# Nanobody variants against putative RNase MJ0125

Target, putative RNase MJ0125 from Methanocaldococcus jannaschii: MPKRDIKAFLYDILSYMDDIINFTKDMDYEEFINNKAIKYAVIRCLEVIGEAVKKIPKDIREKYPHIPFKELAGMRDKLIHQYFGVDYLTVWETAKYEIPEIKKEFEKIIKDLEEK

Starting nanobody binder, numbered sequentially along its chain: DVQLVESGGGLVQPGGSLRLSCAASGFTSNHGAMGWFRQAPGKEREFIGAIFLKKGRTYYADSEQGRFTISRDNSKNTLYLQMNSLRPEDTAVYYCAKGLLTWNNLRDPNDYPYWGQGTLVTVSS

In silico complex, binder last:
């Protein structure tokens, strides 16, 4: 995958992460579980991020072993197969507390690609 | 070279207490959760509870009745299970597990890529 295509792709992933951050802004868990529209929007963003992460080349993923690429890539498959068993608490914890830090980790990838 | 090592198991009388430890090493990520499971002879592995690594929220199996407490020493990368009021039915091998992203379902052992070797707890007169 050409370097410029990877960067555009990573920016798309960051955009969905920004959406999650905005959707959960100034919100606590009780507000989240009682807001059907936000729950569905957050889940959709996680699904799209998961599919997009599958496209990141192995050589890039190996340079950032602290990023949970395998687990991120599996998010859509997990949601599809656990329709009645969706654990909104774990969705909340990932969306609210993990995604913002993972976004910063992805920004580092883009910065490294730009400096080369 | 990631590793989880449980310790603290042993023989204890009914009504006694034990504190299990799980030392985590070699991990480069603080995302996800750490969990405690147990497996009694002839039974399937049973979820006890977990702690979310980012904010320290604890979550316990629905069957748990407040006798066990999960905690973590953030500075030592060590997970604890404090077990009180122990009963013979608590006899099992106790396992520590680590996941790398929280939303990957804490109750399902198949969603944890990393496991310790277990520590045996025997509750007997």
């Amino acid at each position: 995958m050409p370097k410029r295509d990877i960067k555009a792709f990573l920016y798309d992933i960051l955009s969905y992460m920004d959406d999650i951050i905005n959707f959960t802004k100034d919100m606590d868990y009780e507000e989240f579980i009682n807001n059907k529209a936000i729950k569905y929007a957050v889940i959709r963003c996680l699904e799209v991020i998961g599919e997009a992460v599958k496209k990141i080349p192995k050589d890039i993923r190996e340079k950032y072993p602290h990023i949970p690429f395998k687990e991120l890539a599996g998010m859509r498959d997990k949601l599809i197969h656990q329709y009645f068993g969706v654990d909104y608490l774990t969705v909340w914890e990932t969306a609210k507390y993990e995604i913002p830090e993972i976004k910063k980790e992805f920004e580092k990838i883009i910065k490294d690609l730009e400096e080369k | 070279d990631v590793q989880l090592v449980e310790s603290g198991g042993g023989l204890v009388q009914p009504g006694g207490s034990l504190r299990l430890s799980c030392a985590a090493s070699g991990f480069t990520s603080n995302h996800g959760a750490m969990g405690w499971f147990r497996q009694a002879p002839g039974k399937e592995r049973e979820f006890i509870g977990a702690i979310f690594l980012k904010k320290g929220r604890t979550y316990y199996a629905d069957s748990e009745q407040g006798r066990f407490t999960i905690s973590r020493d953030n500075s030592k990368n060590t997970l604890y299970l404090q077990m009180n009021s122990l009963r013979p039915e608590d006899t099992a091998v106790y396992y520590c597990a680590k996941g790398l992203l929280t939303w990957n379902n804490l109750r399902d052992p198949n969603d944890y890529p990393y496991w310790g070797q277990g520590t045996l707890v025997t509750v007997s007169s």

All structures and binding outcomes here are computed predictions, not measurements.

## CDR2 beside target Glu93

Round 1. What does Arg57Asn do, given that binder Arg57 touches target Leu89 and forms a salt bridge with Glu93?

Result: The predicted effect is strongly negative. Asn57 hydrogen-bonds to target Glu93 but loses the salt bridge and the Leu89 contact, suggesting that charge and reach both matter.

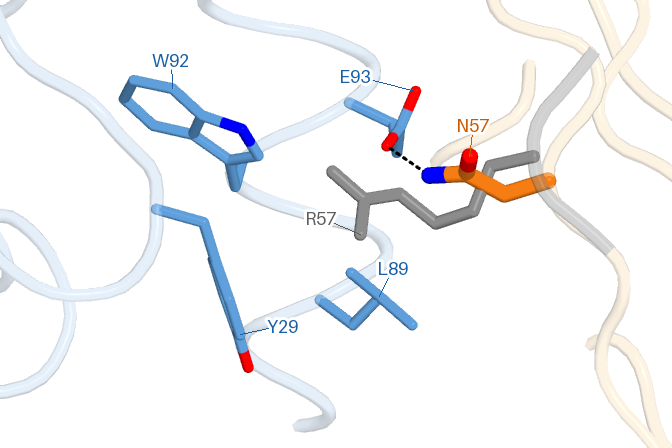
Arg57Asn, with the old side chain gray, the new one orange, and target Tyr29, Leu89, Trp92 and Glu93 blue. Here and below, any dashes link polar atoms that lie close in one sampled model; some don't hold up in repeat predictions, and the text doesn't count them.

Round 2. How does Arg57Gln, a longer amide, fare in place of the same arginine?

Result: Its predicted effect is negative, so Arg57 stays. Gln57 still reaches target Leu89, which may limit the damage, but a neutral side chain cannot form a salt bridge with Glu93.

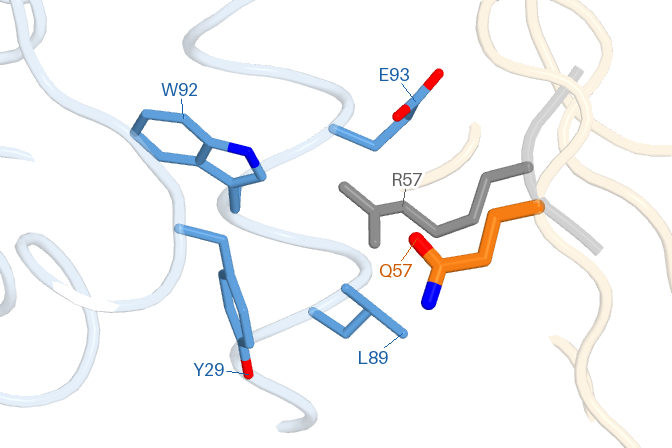
Arg57Gln beside target Leu89 and Glu93.

## CDR3 on the target's helices

Round 3. Binder Leu106 rests against target Thr90, while binder Arg107 has no regular partner. What follows from Leu106Asp/Arg107Lys?

Result: The predicted effect is neutral, and the pair is not kept. Neither new residue holds a target contact, so the touch on Thr90 from this position seems dispensable.

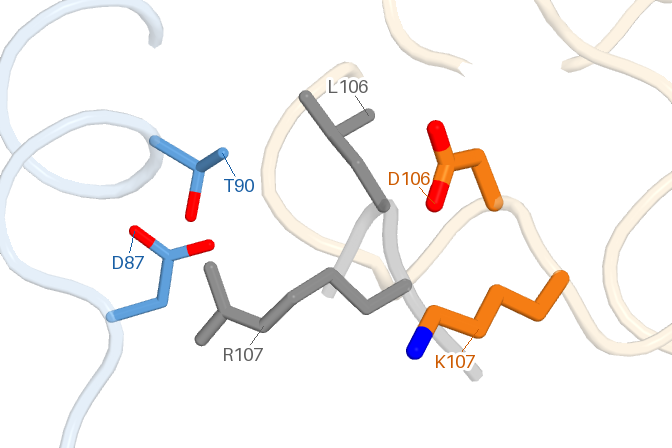
Leu106Asp/Arg107Lys near target Asp87 and Thr90.

Round 4. Binder Trp103 touches target Met75, Lys78, Leu79, Val91 and Thr94, and its backbone hydrogen-bonds to Thr94. What does Trp103Leu do?

Result: A large positive predicted effect makes this the best design so far. Leu103 trades target Lys78 for Thr90 and keeps the other contacts, including the backbone bond. Leucine probably fits this largely hydrophobic patch more comfortably than the bulky indole.

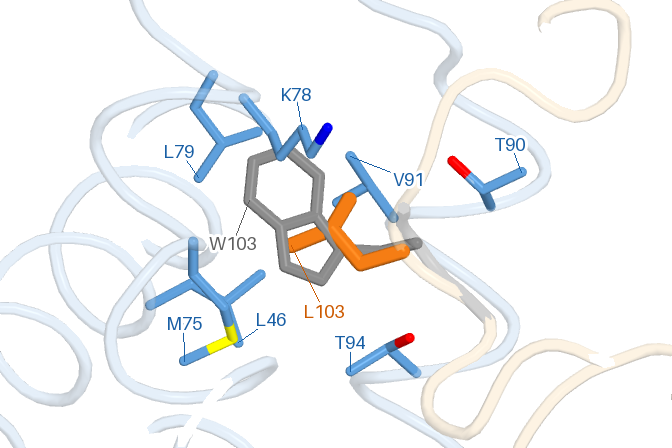
Trp103Leu among target Met75, Lys78, Leu79, Thr90, Val91 and Thr94.

Round 5. Binder Thr102 touches target Thr90 and Glu93 and hydrogen-bonds to Glu98 through both backbone and side chain. With binder Leu103 in the hydrophobic patch, what does Thr102His/Leu103His do?

Result: The pair has a strongly negative predicted effect and is dropped. His102 lies against target Lys78 and Leu79 without its Glu98 bonds, and His103 touches only Thr90. Polar rings seem to unseat the loop, though neither replacement can be blamed alone.

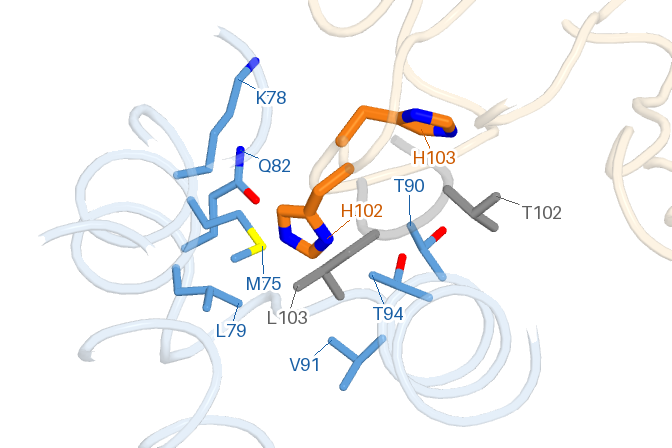
Thr102His/Leu103His near target Lys78, Leu79 and Thr90, with the old binder laid onto the new pose.

Round 6. Binder Lys54 touches target Tyr97 and forms a salt bridge with Glu101. What comes of changing it along with the leucine in the patch, as Lys54Arg/Leu103Ile?

Result: The prediction hardly moves, and neither replacement is kept. Arg54 retains both neighbours without the salt bridge, while Ile103 keeps leucine's contacts except target Thr90. The patch appears to accept another aliphatic shape.

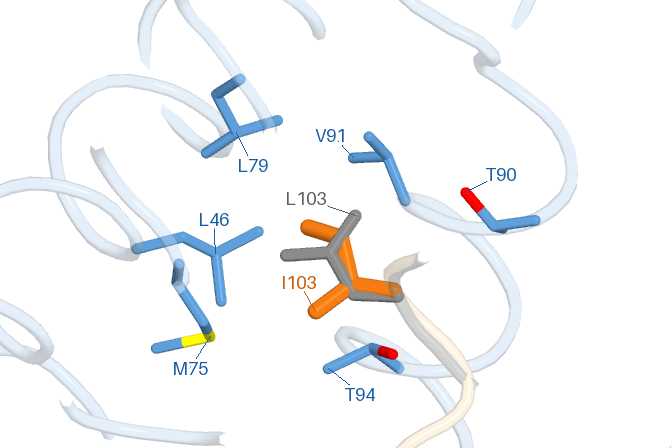
Leu103Ile among target Met75, Leu79, Thr90, Val91 and Thr94.

Round 7. What happens when Thr102Ser removes a methyl group from the binder residue that meets target Thr90, Glu93 and Glu98?

Result: The predicted effect is slightly positive, and this becomes the best design so far. Ser102 lets go of target Thr90 but keeps Glu93 and the Glu98 bonds. A smaller residue may sit more easily here.

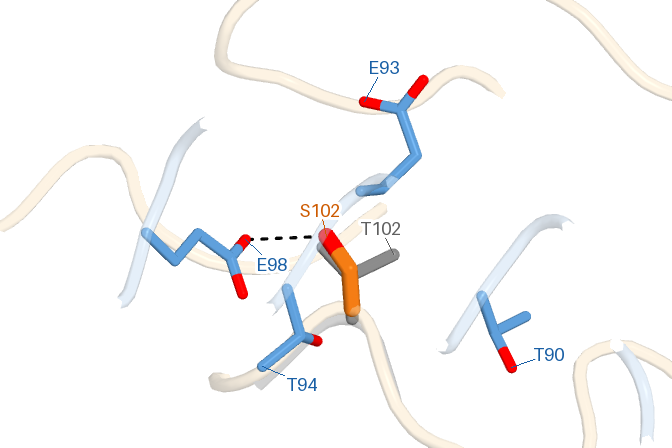
Thr102Ser beside target Thr90, Glu93, Thr94 and Glu98.

## CDR2 along target Tyr97 and Leu89

Round 8. Binder Lys54 leans on target Tyr97 and pairs with Glu101. What does Lys54Thr change?

Result: With a neutral predicted effect, Lys54 stays. Thr54 keeps target Tyr97 but loses the salt bridge, which therefore seems to contribute little.

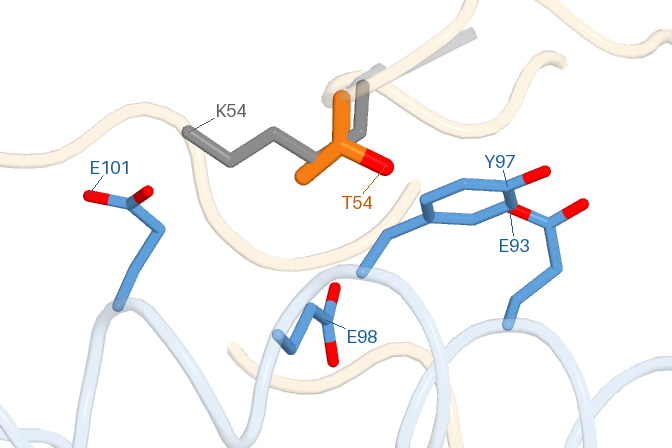
Lys54Thr near target Tyr97 and Glu101.

Round 9. Binder Tyr59 lies against target Leu89. How does Tyr59Leu fare?

Result: Little difference is predicted, and Tyr59 remains. Leu59 also touches target Leu89, so this contact apparently needs no aromatic ring.

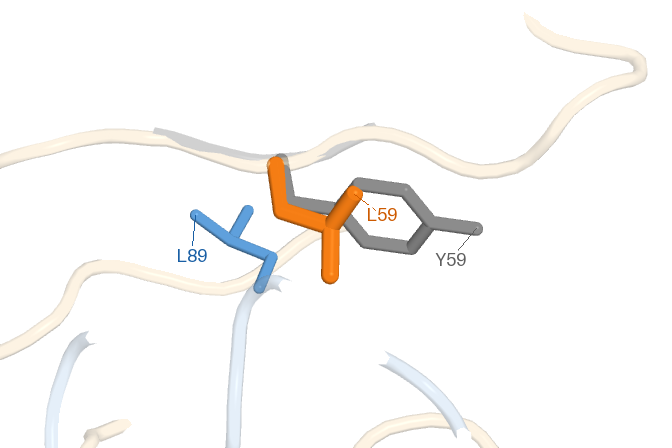
Tyr59Leu beside target Leu89.

## The CDR3 contacts and their flanks

Round 10. Binder Leu103 touches target Met75, Leu79, Thr90, Val91 and Thr94. What does the ring of Leu103Phe do there?

Result: The predicted effect is neutral, leaving Leu103 in place. Phe103 keeps those contacts and adds target Lys78. Since this ring is tolerated, tryptophan's drawback is more likely size than aromaticity.

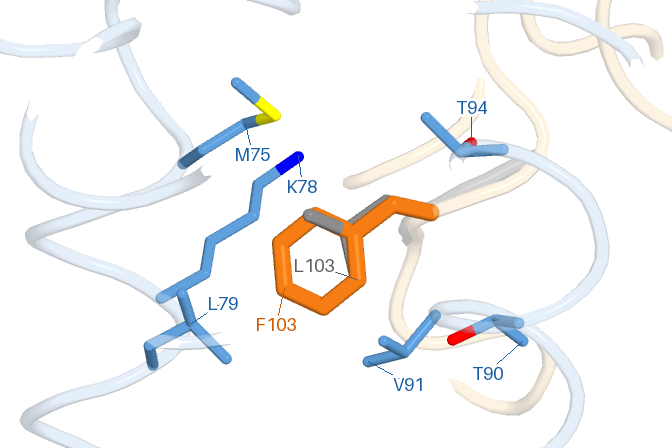
Leu103Phe among target Met75, Lys78, Leu79, Thr90, Val91 and Thr94.

Round 11. Binder Ser29 only grazes target His66, while binder Ser102 touches target Glu93 and bonds to Glu98. What about Ser29Asn/Ser102Ala?

Result: The pair is predicted to be neutral and is set aside. Asn29 hydrogen-bonds to the backbone of target His66. Ala102 loses the side-chain bond to target Glu98 but keeps the backbone one, hinting that the hydroxyl is optional.

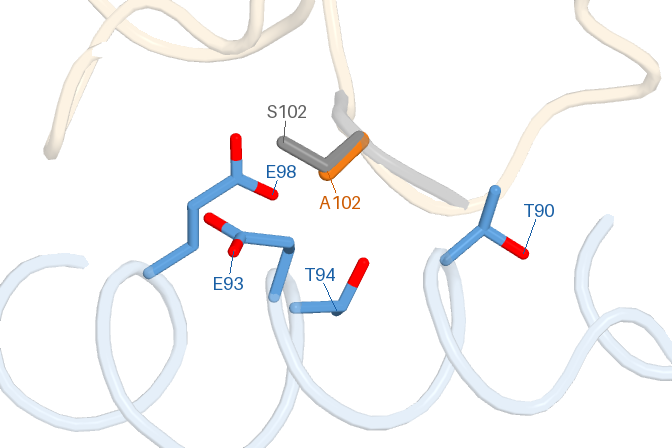
Ser102Ala beside target Glu93 and Glu98.

Round 12. Binder Lys55 touches target Tyr97, and binder Ser102 still meets target Glu93 and Glu98. What does Lys55Ser/Ser102Ala do?

Result: A slight positive predicted effect carries both replacements into the best design so far. Ser55 keeps target Tyr97 and adds a hydrogen bond to Glu93, while Ala102 retains its Glu93 contact and backbone bond to Glu98. The added bond may help, but this round cannot separate the replacements.

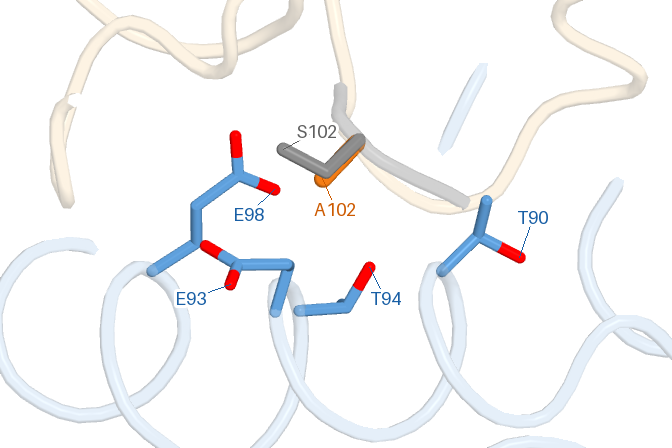
Ser102Ala with target Thr90, Glu93, Thr94 and Glu98.

Round 13. Binder Ser29 brushes target His66, and binder Phe52 covers target Leu89, Thr90 and Glu93. What follows from Ser29Asn/Phe52Tyr?

Result: The predicted effect is negligible, so neither is adopted. Asn29 touches target His66 and bonds to its backbone, while Tyr52 loses Thr90. These changes may offset each other or simply matter little.

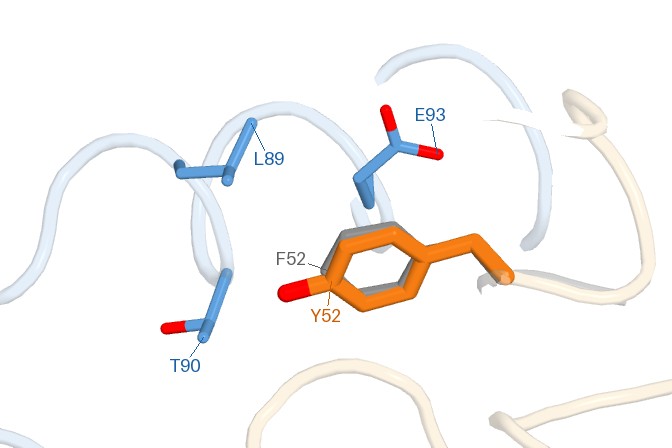
Phe52Tyr against target Leu89, Thr90 and Glu93.

Round 14. Binder Ser55 meets target Glu93 and Tyr97, and binder Leu101 sits among target Glu71, Leu72, Met75 and Thr94. How does Ser55Phe/Leu101Phe fare?

Result: The predicted effect is strongly negative, and the pair is discarded. Phe55 spreads onto target Tyr29, Leu89 and Trp92, and Phe101 adds Glu98 and Ile102, while binder His31 loses target Pro68 and Ile102. Despite the added contacts, either ring may crowd neighbouring loops.

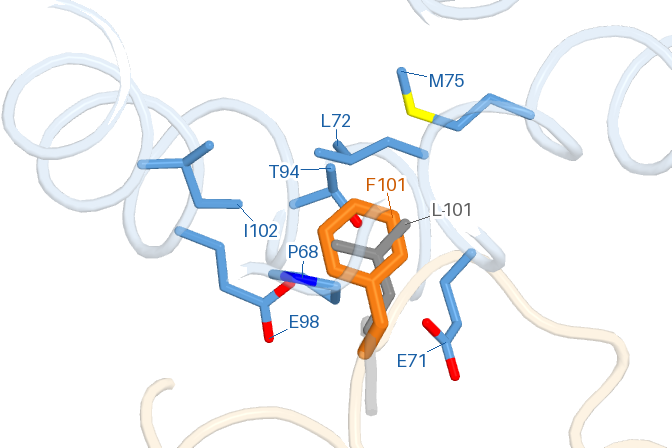
Leu101Phe among target Glu71, Leu72, Met75, Thr94, Glu98 and Ile102.

Round 15. Binder Ala102 touches target Glu93 and bonds to Glu98 through its own backbone. What does Ala102Ser do?

Result: The prediction is essentially unchanged, and Ala102 stays. Serine regains the side-chain bond to target Glu98 without evident benefit, which suggests that the slight gain in round 12 owes more to Lys55Ser.

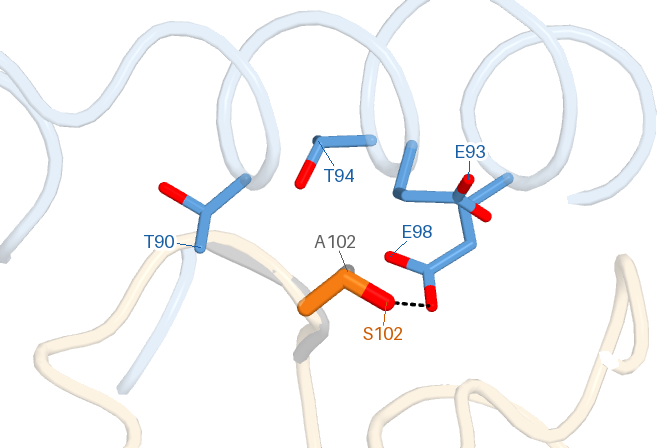
Ala102Ser beside target Glu93 and Glu98.

Round 16. Binder Pro113 scarcely reaches target Glu71. What comes of Pro113Arg?

Result: Its predicted effect is neutral, so Pro113 remains. Arg113 forms a salt bridge with target Glu71, but the cost of ordering and desolvating a long charged side chain may cancel the gain.

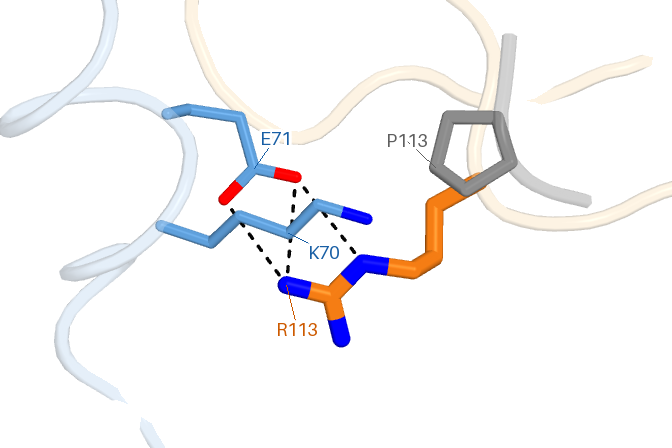
Pro113Arg near target Lys70 and Glu71.

Round 17. Binder Arg57 touches target Leu89 and pairs with Glu93, while binder Leu101 contacts target Glu71, Leu72, Met75 and Thr94. What does Arg57Tyr/Leu101His do?

Result: A large negative predicted effect rules the pair out. The binder shifts, with Tyr57 against target Tyr29 and Leu89, and His101 against only Pro68 and Glu71. The lost salt bridge, the lost hydrophobic contacts or both could be responsible.

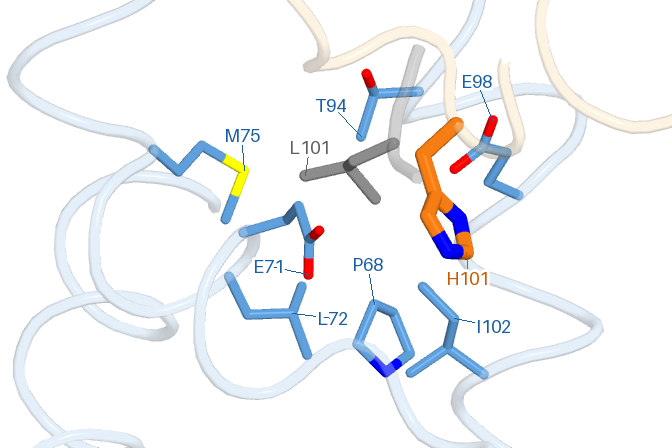
Leu101His near target Pro68, Glu71, Leu72, Met75 and Thr94.

## The whole interface

The best design overall comes from round 12 and carries Lys55Ser/Thr102Ala/Trp103Leu. Relative to the start, the predicted effect is strongly positive, and the interface is modelled with confidence.

Final binder: DVQLVESGGGLVQPGGSLRLSCAASGFTSNHGAMGWFRQAPGKEREFIGAIFLKSGRTYYADSEQGRFTISRDNSKNTLYLQMNSLRPEDTAVYYCAKGLLALNNLRDPNDYPYWGQGTLVTVSS

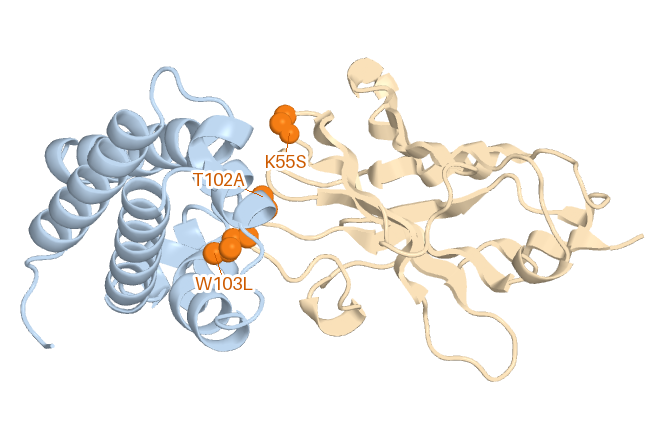
The final complex, with the target pale blue, the binder pale orange, and side chains that differ from the start as orange spheres.

The predictions favor a hydrophobic side chain smaller than tryptophan at binder position 103, facing target Met75, Leu79 and Val91. Leucine and phenylalanine serve alike, as isoleucine appears to. Binder position 57 does best with arginine, which spans target Leu89 and pairs with Glu93. Position 102 suits serine or alanine, with its backbone bonded to target Glu98. Leucine at 101 and serine at 55 are also favored, though only paired replacements test them.

Binder positions 54, 59 and 113 tolerate the replacements tried, and extra contacts do not reliably improve predicted binding. The predictions argue against tryptophan at 103, neutral amides at 57, and the ring pairs tried at 102/103, 55/101 and 57/101.